User: The target is a bacterial cysteine-rich CPCC domain-containing protein: MYPCQCCGYLTLGENTRDTYEICDVCFWEDDVVQNYDPNFSGGANDPSLNDAKNNYIKYKVADKKNKKFVRNPYSHEIPKK

The starting antibody Fv, numbered sequentially along each chain, is: VH: QVQLVQSGAEVKKPGSSVKVSCKVSGGTFRRYPINWVRQAPGQGLEWMGRIVSVPDSGNYAQKFQGRVTITADESTSTAYMELSSLRSEDTAVYYCAREQSGEGLGIWGQGTMVTVSS VL: DIQMTQSPSSLSASVGDRVTITCQASQDLFKFLNWYQHKPGKAPNLLISDASKLQTGVPSRFSGSGSGTHFTFTISSLQPEDIATYYCQHPLEKGAYTFGQGTKLEIK

Predicted structure:
Amino acid sequence: MYPCQCCGYLTLGENTRDTYEICDVCFWEDDVVQNYDPNFSGGANDPSLNDAKNNYIKYKVADKKNKKFVRNPYSHEIPKK
Amino acid sequence: QVQLVQSGAEVKKPGSSVKVSCKVSGGTFRRYPINWVRQAPGQGLEWMGRIVSVPDSGNYAQKFQGRVTITADESTSTAYMELSSLRSEDTAVYYCAREQSGEGLGIWGQGTMVTVSS
Amino acid sequence: DIQMTQSPSSLSASVGDRVTITCQASQDLFKFLNWYQHKPGKAPNLLISDASKLQTGVPSRFSGSGSGTHFTFTISSLQPEDIATYYCQHPLEKGAYTFGQGTKLEIK
Repeated sequence: MYPCQCCGYLTLGENTRDTYEICDVCFWEDDVVQNYDPNFSGGANDPSLNDAKNNYIKYKVADKKNKKFVRNPYSHEIPKK
Repeated sequence: QVQLVQSGAEVKKPGSSVKVSCKVSGGTFRRYPINWVRQAPGQGLEWMGRIVSVPDSGNYAQKFQGRVTITADESTSTAYMELSSLRSEDTAVYYCAREQSGEGLGIWGQGTMVTVSS
Repeated sequence: DIQMTQSPSSLSASVGDRVTITCQASQDLFKFLNWYQHKPGKAPNLLISDASKLQTGVPSRFSGSGSGTHFTFTISSLQPEDIATYYCQHPLEKGAYTFGQGTKLEIK
């Protein structure tokens, strides 16, 4: 499992990074372009990665329009220190 | 390994609708958008739209907005593409496709030939 | 919208020839441009990712280069099985997969 670039929880599977996989916790799509340029908006996600991180802090979702699709992280999705 | 298996070929009349299915096996359906791409005879590859497994997260190319509806059924791991008000220029092979580890559309269905004729 | 133009639209070449196809974009794509091969009756086949990364199982005669707005796809020694239409594609718009218009490659 790999961390979501937006929320940091271990929600991305298949043992690869930048996969266009969608995080169930924050609903960030793992868009390689937006990961490469964190200020790039209008990719697979409307907000940029930096904006999505701020949205997650405030609203617990990468983009507010997707709020009804998210969930809390499972215990195994929380990174260990 | 992930496989995409599409429904069989269809022959349709102008003005009708077609609904093509794409079943995902051997992988996670919910986590990856399913894309639809077509090729009409003598034409290039044309992206039509995509769906995430939740029903309200479809995204369509402007050319098809209003005529295409892409849906997903997570319980059967199946995506559907429905194209309405069919015309002869909609005669094409329709593919479903998915990302291969962020490296582009590397996983494709076998294609579904849709023929629109009188 | 980001415009893409492939050149040439079609070409004929002999077995053993070096073939070059270009893709030009109206905006900076960084390195995020992919190349596909499409043969009639088969699904499209992803050959090259991120301008230059050759996909597993793709013959080494295929290569890609470029960044920004200008990208090149090369077949170093054309083989008979390389008859196909080739497409560039970028992923930079709203989850879309934007394809170039294609280059039809034929053997003389």

Advisor: All structures and outcomes here are computed predictions, untested by experiment.

User: Will heavy-chain P33R + light-chain P91E let the binder engage the target more strongly?

Advisor: No, less strongly, by prediction. Heavy-chain P33 rests against target I22, and light-chain P91 grazes target Y20 and V33. The variant cannot be placed reliably; perhaps long, charged side chains fit poorly on these nonpolar surfaces.

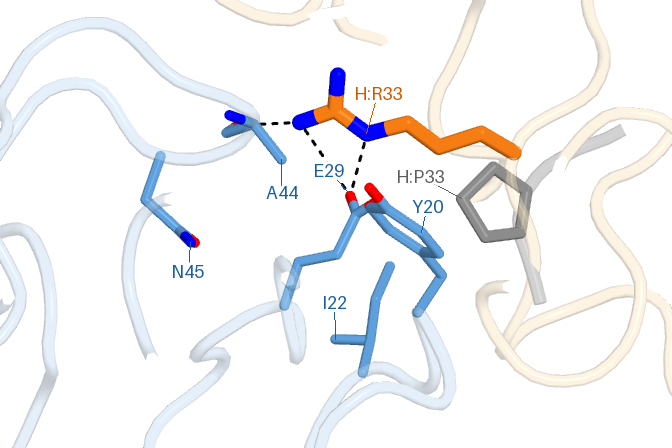
Heavy-chain P33R near target I22 and E29, with the old side chain gray, the new orange and the target blue. Here and below, any dashes link polar atoms that lie close in one sampled model; the text follows the consensus of the predictions, so the two can differ.

User: Is heavy-chain P55T + light-chain P91A an improvement or a regression?

Advisor: A predicted improvement, and both edits are kept. Heavy-chain P55 has no stable contact, whereas threonine lies against target F27 and F69. Light-chain A91 only brushes target Y20. Added aromatic packing plausibly helps, though neither edit is isolated.

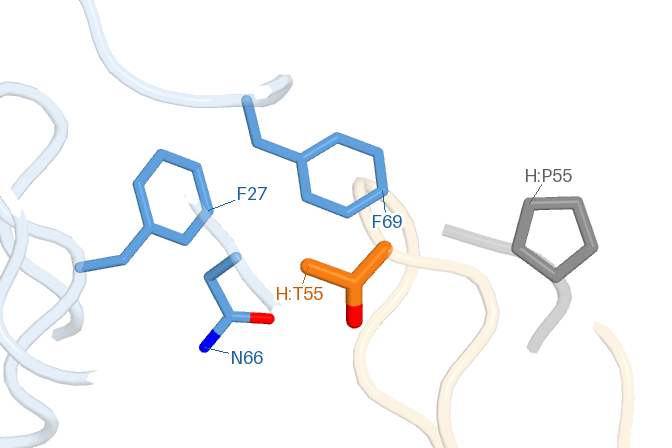
Heavy-chain P55T beside target F27 and F69.

User: Following heavy-chain R30L, how does binding compare with the running best?

Advisor: It is predicted to be worse. Arginine forms a salt bridge with target D24, while leucine finds no lasting partner, suggesting that the charge pair matters.

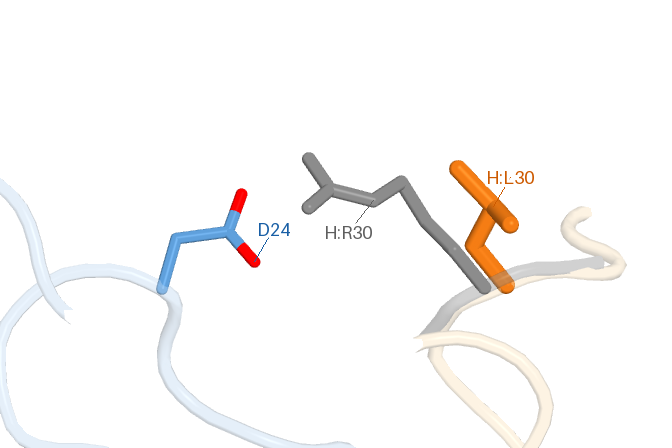
Heavy-chain R30L beside target D24.

User: Will heavy-chain G102R + light-chain F30T strengthen binding?

Advisor: No, the model expects weaker binding. Heavy-chain G102's backbone hydrogen bond with target T19 disappears, and arginine merely skims target N15. Light-chain T30 still meets target Y36, as phenylalanine does. The lost bond may contribute.

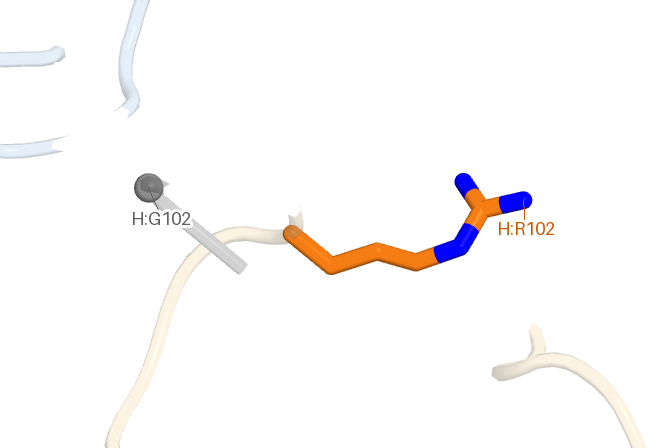
Heavy-chain G102R, with no target residue near enough to draw.

User: Is heavy-chain R31N + Y32F + E103P a step forward or back?

Advisor: Forward, by prediction, and all are kept. Heavy-chain N31 gives up salt bridges with target E21 and D24, but hydrogen-bonds to D24 and the I22 backbone, and avoids arginine's repulsion from target R71. Heavy-chain F32 stays against target E14 and E21. Heavy-chain P103 meets target D18 and V32, where glutamate has no steady partner. The credit cannot be divided.

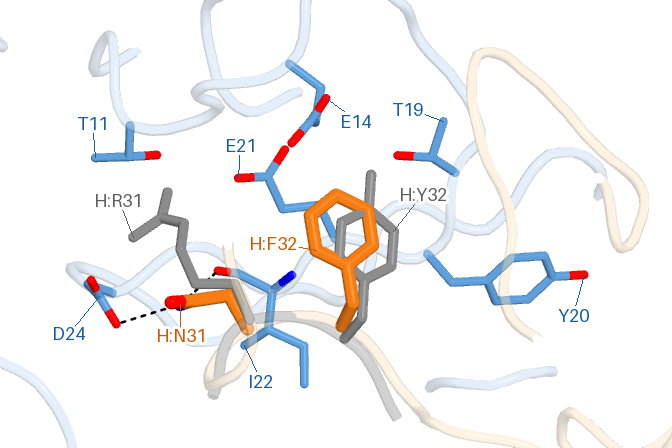
Heavy-chain R31N + Y32F near target E21, I22 and D24.

User: How does heavy-chain R30K + light-chain F32V compare?

Advisor: It is predicted to bind worse. Lysine preserves the salt bridge with target D24. Valine retains target V32 and V33 but cannot reach Y36 as light-chain F32 does, making it the likelier cause.

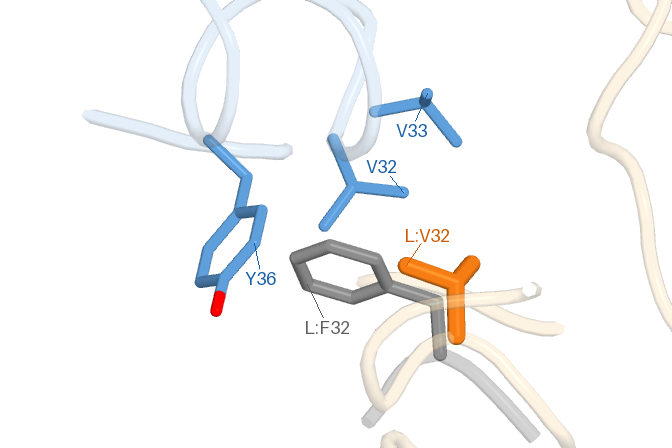
Light-chain F32V beside target V32, V33 and Y36.

User: Will heavy-chain V52S + light-chain F32Y + L92A tighten binding?

Advisor: No, predicted binding is far weaker, with no trustworthy pose. The original residues cover target I22, V32, V33 and Y36. Shrinking them or adding polarity may undermine hydrophobic packing, but no single edit can be blamed.

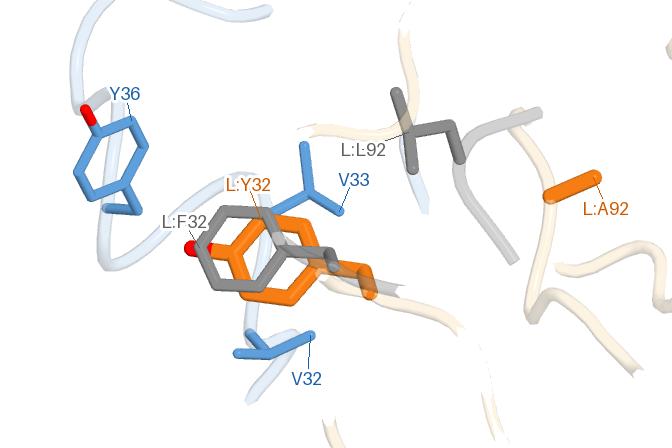
Light-chain F32Y + L92A near target V32, V33 and Y36.

User: Is heavy-chain V54T + light-chain L92H an improvement or a regression?

Advisor: A large predicted regression, with the binder's placement uncertain. Heavy-chain V54 sits against target F27, and light-chain L92 against target V33. Both replacements are more polar, which probably suits these greasy partners poorly.

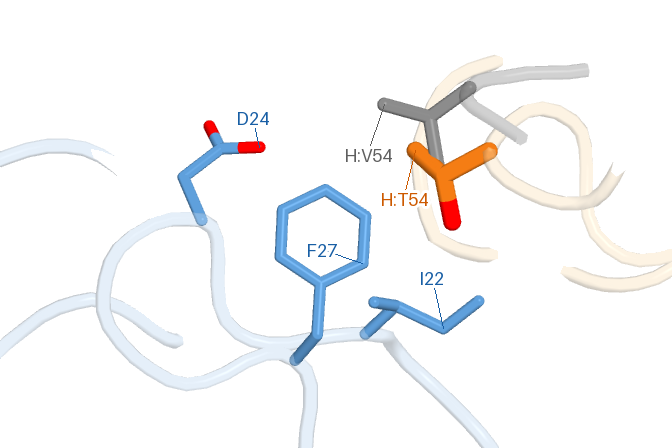
Heavy-chain V54T near target F27, overlaid on the earlier pose.

User: Following heavy-chain E99P + light-chain K31R, how does the binder fare?

Advisor: It is predicted to bind better, and becomes the running best. Proline loses glutamate's contact with target T19 but keeps Y20, and heavy-chain S101 gains a hydrogen bond to target E14. Light-chain R31 grazes target Y36, where lysine has no stable contact. Removing a negative charge near an acidic surface may help.

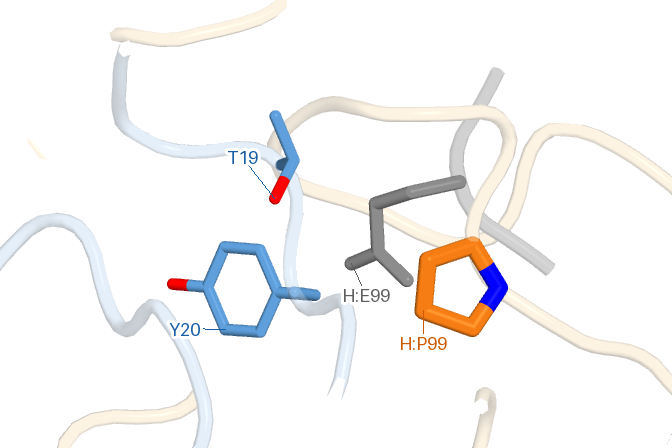
Heavy-chain E99P beside target T19 and Y20.

User: Will heavy-chain R50Y + V52F + light-chain K94Y give a stronger grip?

Advisor: No, a far weaker one is predicted. Heavy-chain R50's salt bridge with target E29 vanishes, while F52 keeps target I22 and adds E29. Light-chain Y94 swaps a backbone bond with target G42 for packing on Y20 and A44. The binder shifts and sheds other contacts, so the added rings apparently cannot compensate.

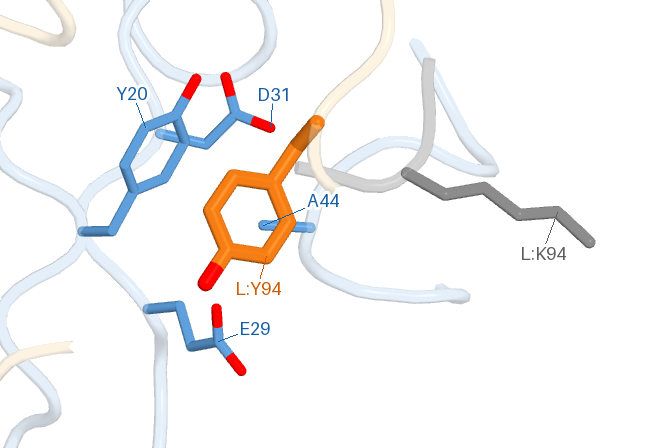
Light-chain K94Y near target Y20 and A44.

User: Is heavy-chain R30H + R50L + light-chain L92V a gain or a loss?

Advisor: A large predicted loss. Histidine reduces the salt bridge with target D24 to a hydrogen bond, and heavy-chain N31 loses its bond to D24. Heavy-chain L50 abandons target E29. Light-chain V92 still touches target V33, so the missing charge pairs seem likelier culprits.

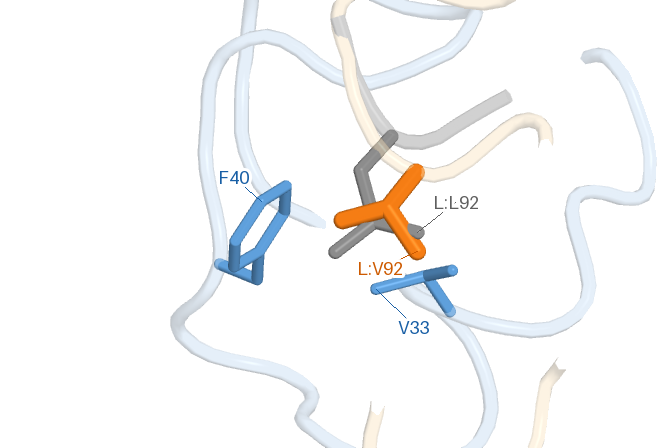
Light-chain L92V near target V33 and F40.

User: How does heavy-chain R30Y + P103I compare with the running best?

Advisor: Predicted binding is far worse. Tyrosine leans on target D24 and hydrogen-bonds to it, but the salt bridge and heavy-chain N31's bond to D24 go. Isoleucine keeps proline's contact with target Y20 but loses V32. Either edit could be responsible.

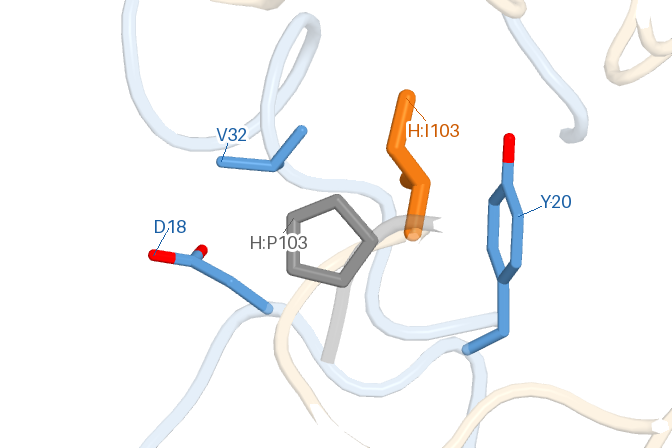
Heavy-chain P103I near target Y20 and V32.

User: Will heavy-chain R30Q + P33E strengthen binding?

Advisor: No, it is predicted to weaken greatly, and no reliable pose emerges. Glutamine lacks the charge to pair with target D24. Glutamate replaces a proline lying against target E29, so repulsion is plausible.

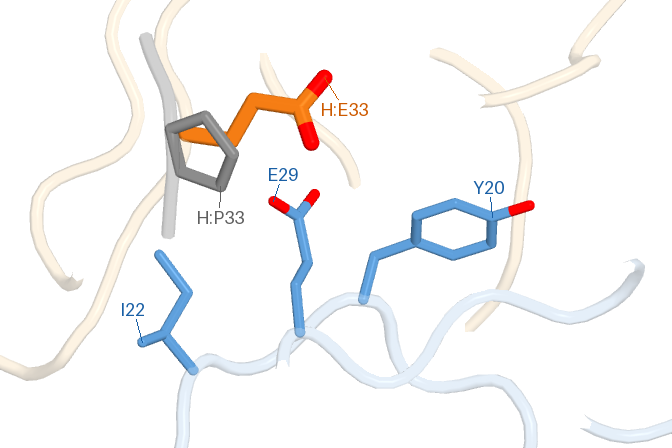
Heavy-chain P33E near target E29, overlaid on the earlier pose.

User: Is heavy-chain F32Y + light-chain G95D an improvement or a regression?

Advisor: Neither; it is predicted to perform on par, so the running best stays. Tyrosine keeps target Y20 and E21 but loses E14. Aspartate drops glycine's faint contact with target G43 and A44. Light-chain K94 gains a salt bridge with target D46, possibly offsetting these losses.

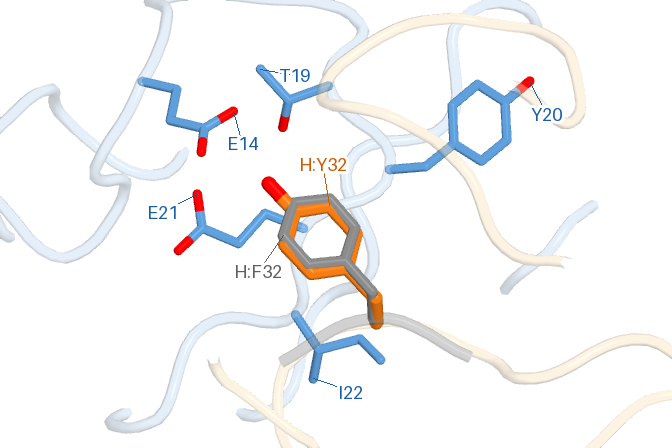
Heavy-chain F32Y near target E14, Y20 and E21.

User: Following light-chain F30Y + F32L + G95D, how does binding compare?

Advisor: It is far worse in the model. Light-chain Y30 moves from target Y36 to V33, L32 keeps target V32 and V33 but also loses Y36, and D95 has no stable partner. Uncovering target Y36 probably hurts.

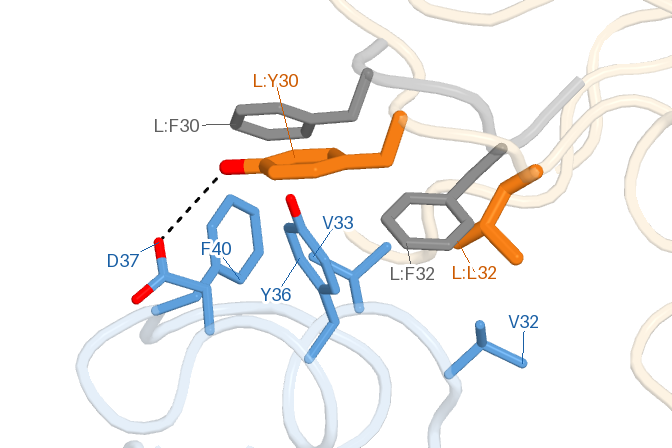
Light-chain F30Y + F32L near target V33 and Y36.

User: Will heavy-chain V54P let the binder engage more strongly?

Advisor: Yes, by prediction, and it is kept. Like valine, proline nestles against target F27 and F69, and heavy-chain V52 now reaches F27 too. Proline may stiffen the loop in a useful shape while keeping it nonpolar.

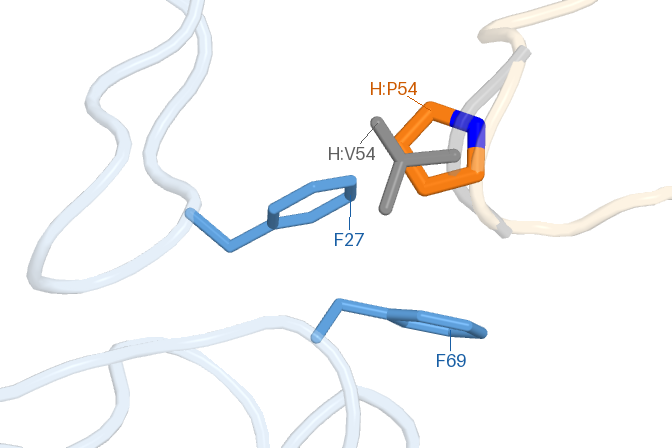
Heavy-chain V54P beside target F27 and F69.

User: Is heavy-chain F32N + light-chain L92M a step forward or back?

Advisor: Back, by prediction. Heavy-chain F32 spans target E14, Y20 and E21, whereas asparagine only brushes E21. Methionine keeps target V33 and adds F40, and heavy-chain D56 pairs with target K68, but these gains seemingly cannot replace the ring.

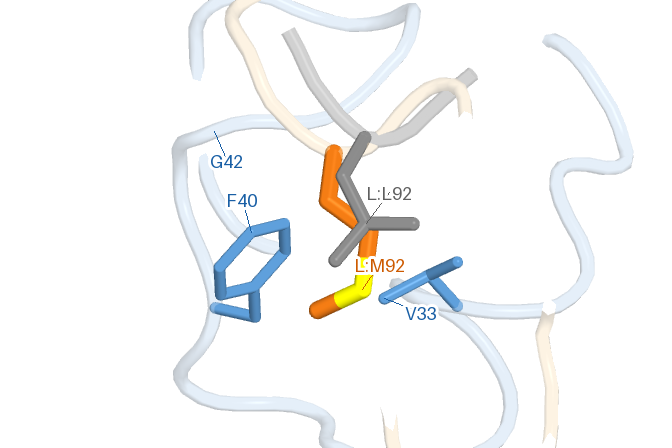
Light-chain L92M near target V33 and F40.

User: How does light-chain F30Y + F32L compare with the running best?

Advisor: Predicted binding is far worse, even without light-chain G95D. Both positions again lose target Y36, and hydrogen bonds to target E14, T19 and G42 disappear. The phenylalanines may help seat the wider interface.

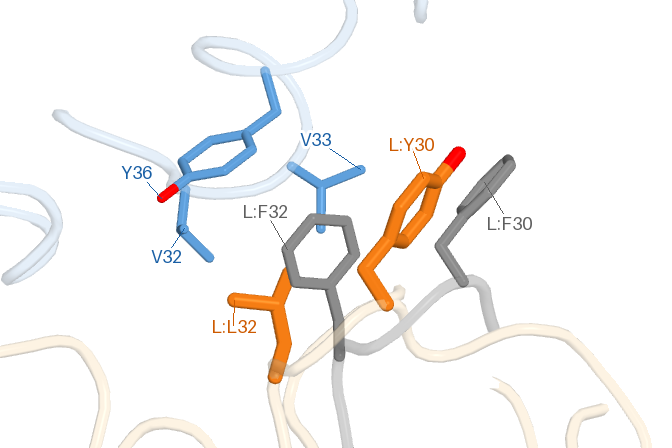
Light-chain F30Y + F32L beside target V32, V33 and Y36.

User: Which design is best overall?

Advisor: The one carrying heavy-chain R31N + Y32F + V54P + P55T + E99P + E103P and light-chain K31R + P91A. It is predicted to bind far better than the start, with a confidently modelled interface: VH: QVQLVQSGAEVKKPGSSVKVSCKVSGGTFRNFPINWVRQAPGQGLEWMGRIVSPTDSGNYAQKFQGRVTITADESTSTAYMELSSLRSEDTAVYYCARPQSGPGLGIWGQGTMVTVSS VL: DIQMTQSPSSLSASVGDRVTITCQASQDLFRFLNWYQHKPGKAPNLLISDASKLQTGVPSRFSGSGSGTHFTFTISSLQPEDIATYYCQHALEKGAYTFGQGTKLEIK

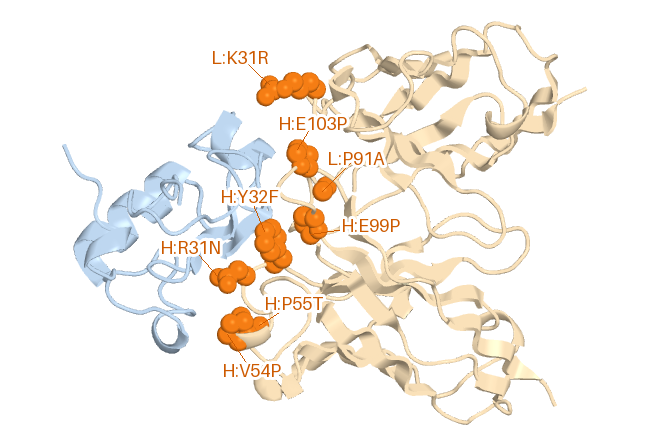
The final complex, target pale blue and binder pale orange, with changed side chains as orange spheres.

User: What does this target want from a binder?

Advisor: The predictions favor positive charges facing its acidic residues: heavy-chain R30 for target D24, R50 for target E29 and R98 for target E14. Heavy-chain N31 and G102 add hydrogen bonds to the target backbone at I22 and T19.

They also favor compact side chains at heavy-chain V52, P54 and T55 against target I22, F27 and F69, with heavy-chain P99 and P103 against target Y20 and an aromatic ring at heavy-chain 32. Light-chain F30, F32 and L92 supply hydrophobic cover for target V32, V33 and Y36.

Since most edits come in groups, the warnings are partly inferred: avoid neutralizing heavy-chain R30 or R50, putting charge at heavy-chain 33, shrinking the ring at position 32 of either chain, or making heavy-chain 52 and 54 or light-chain 92 polar.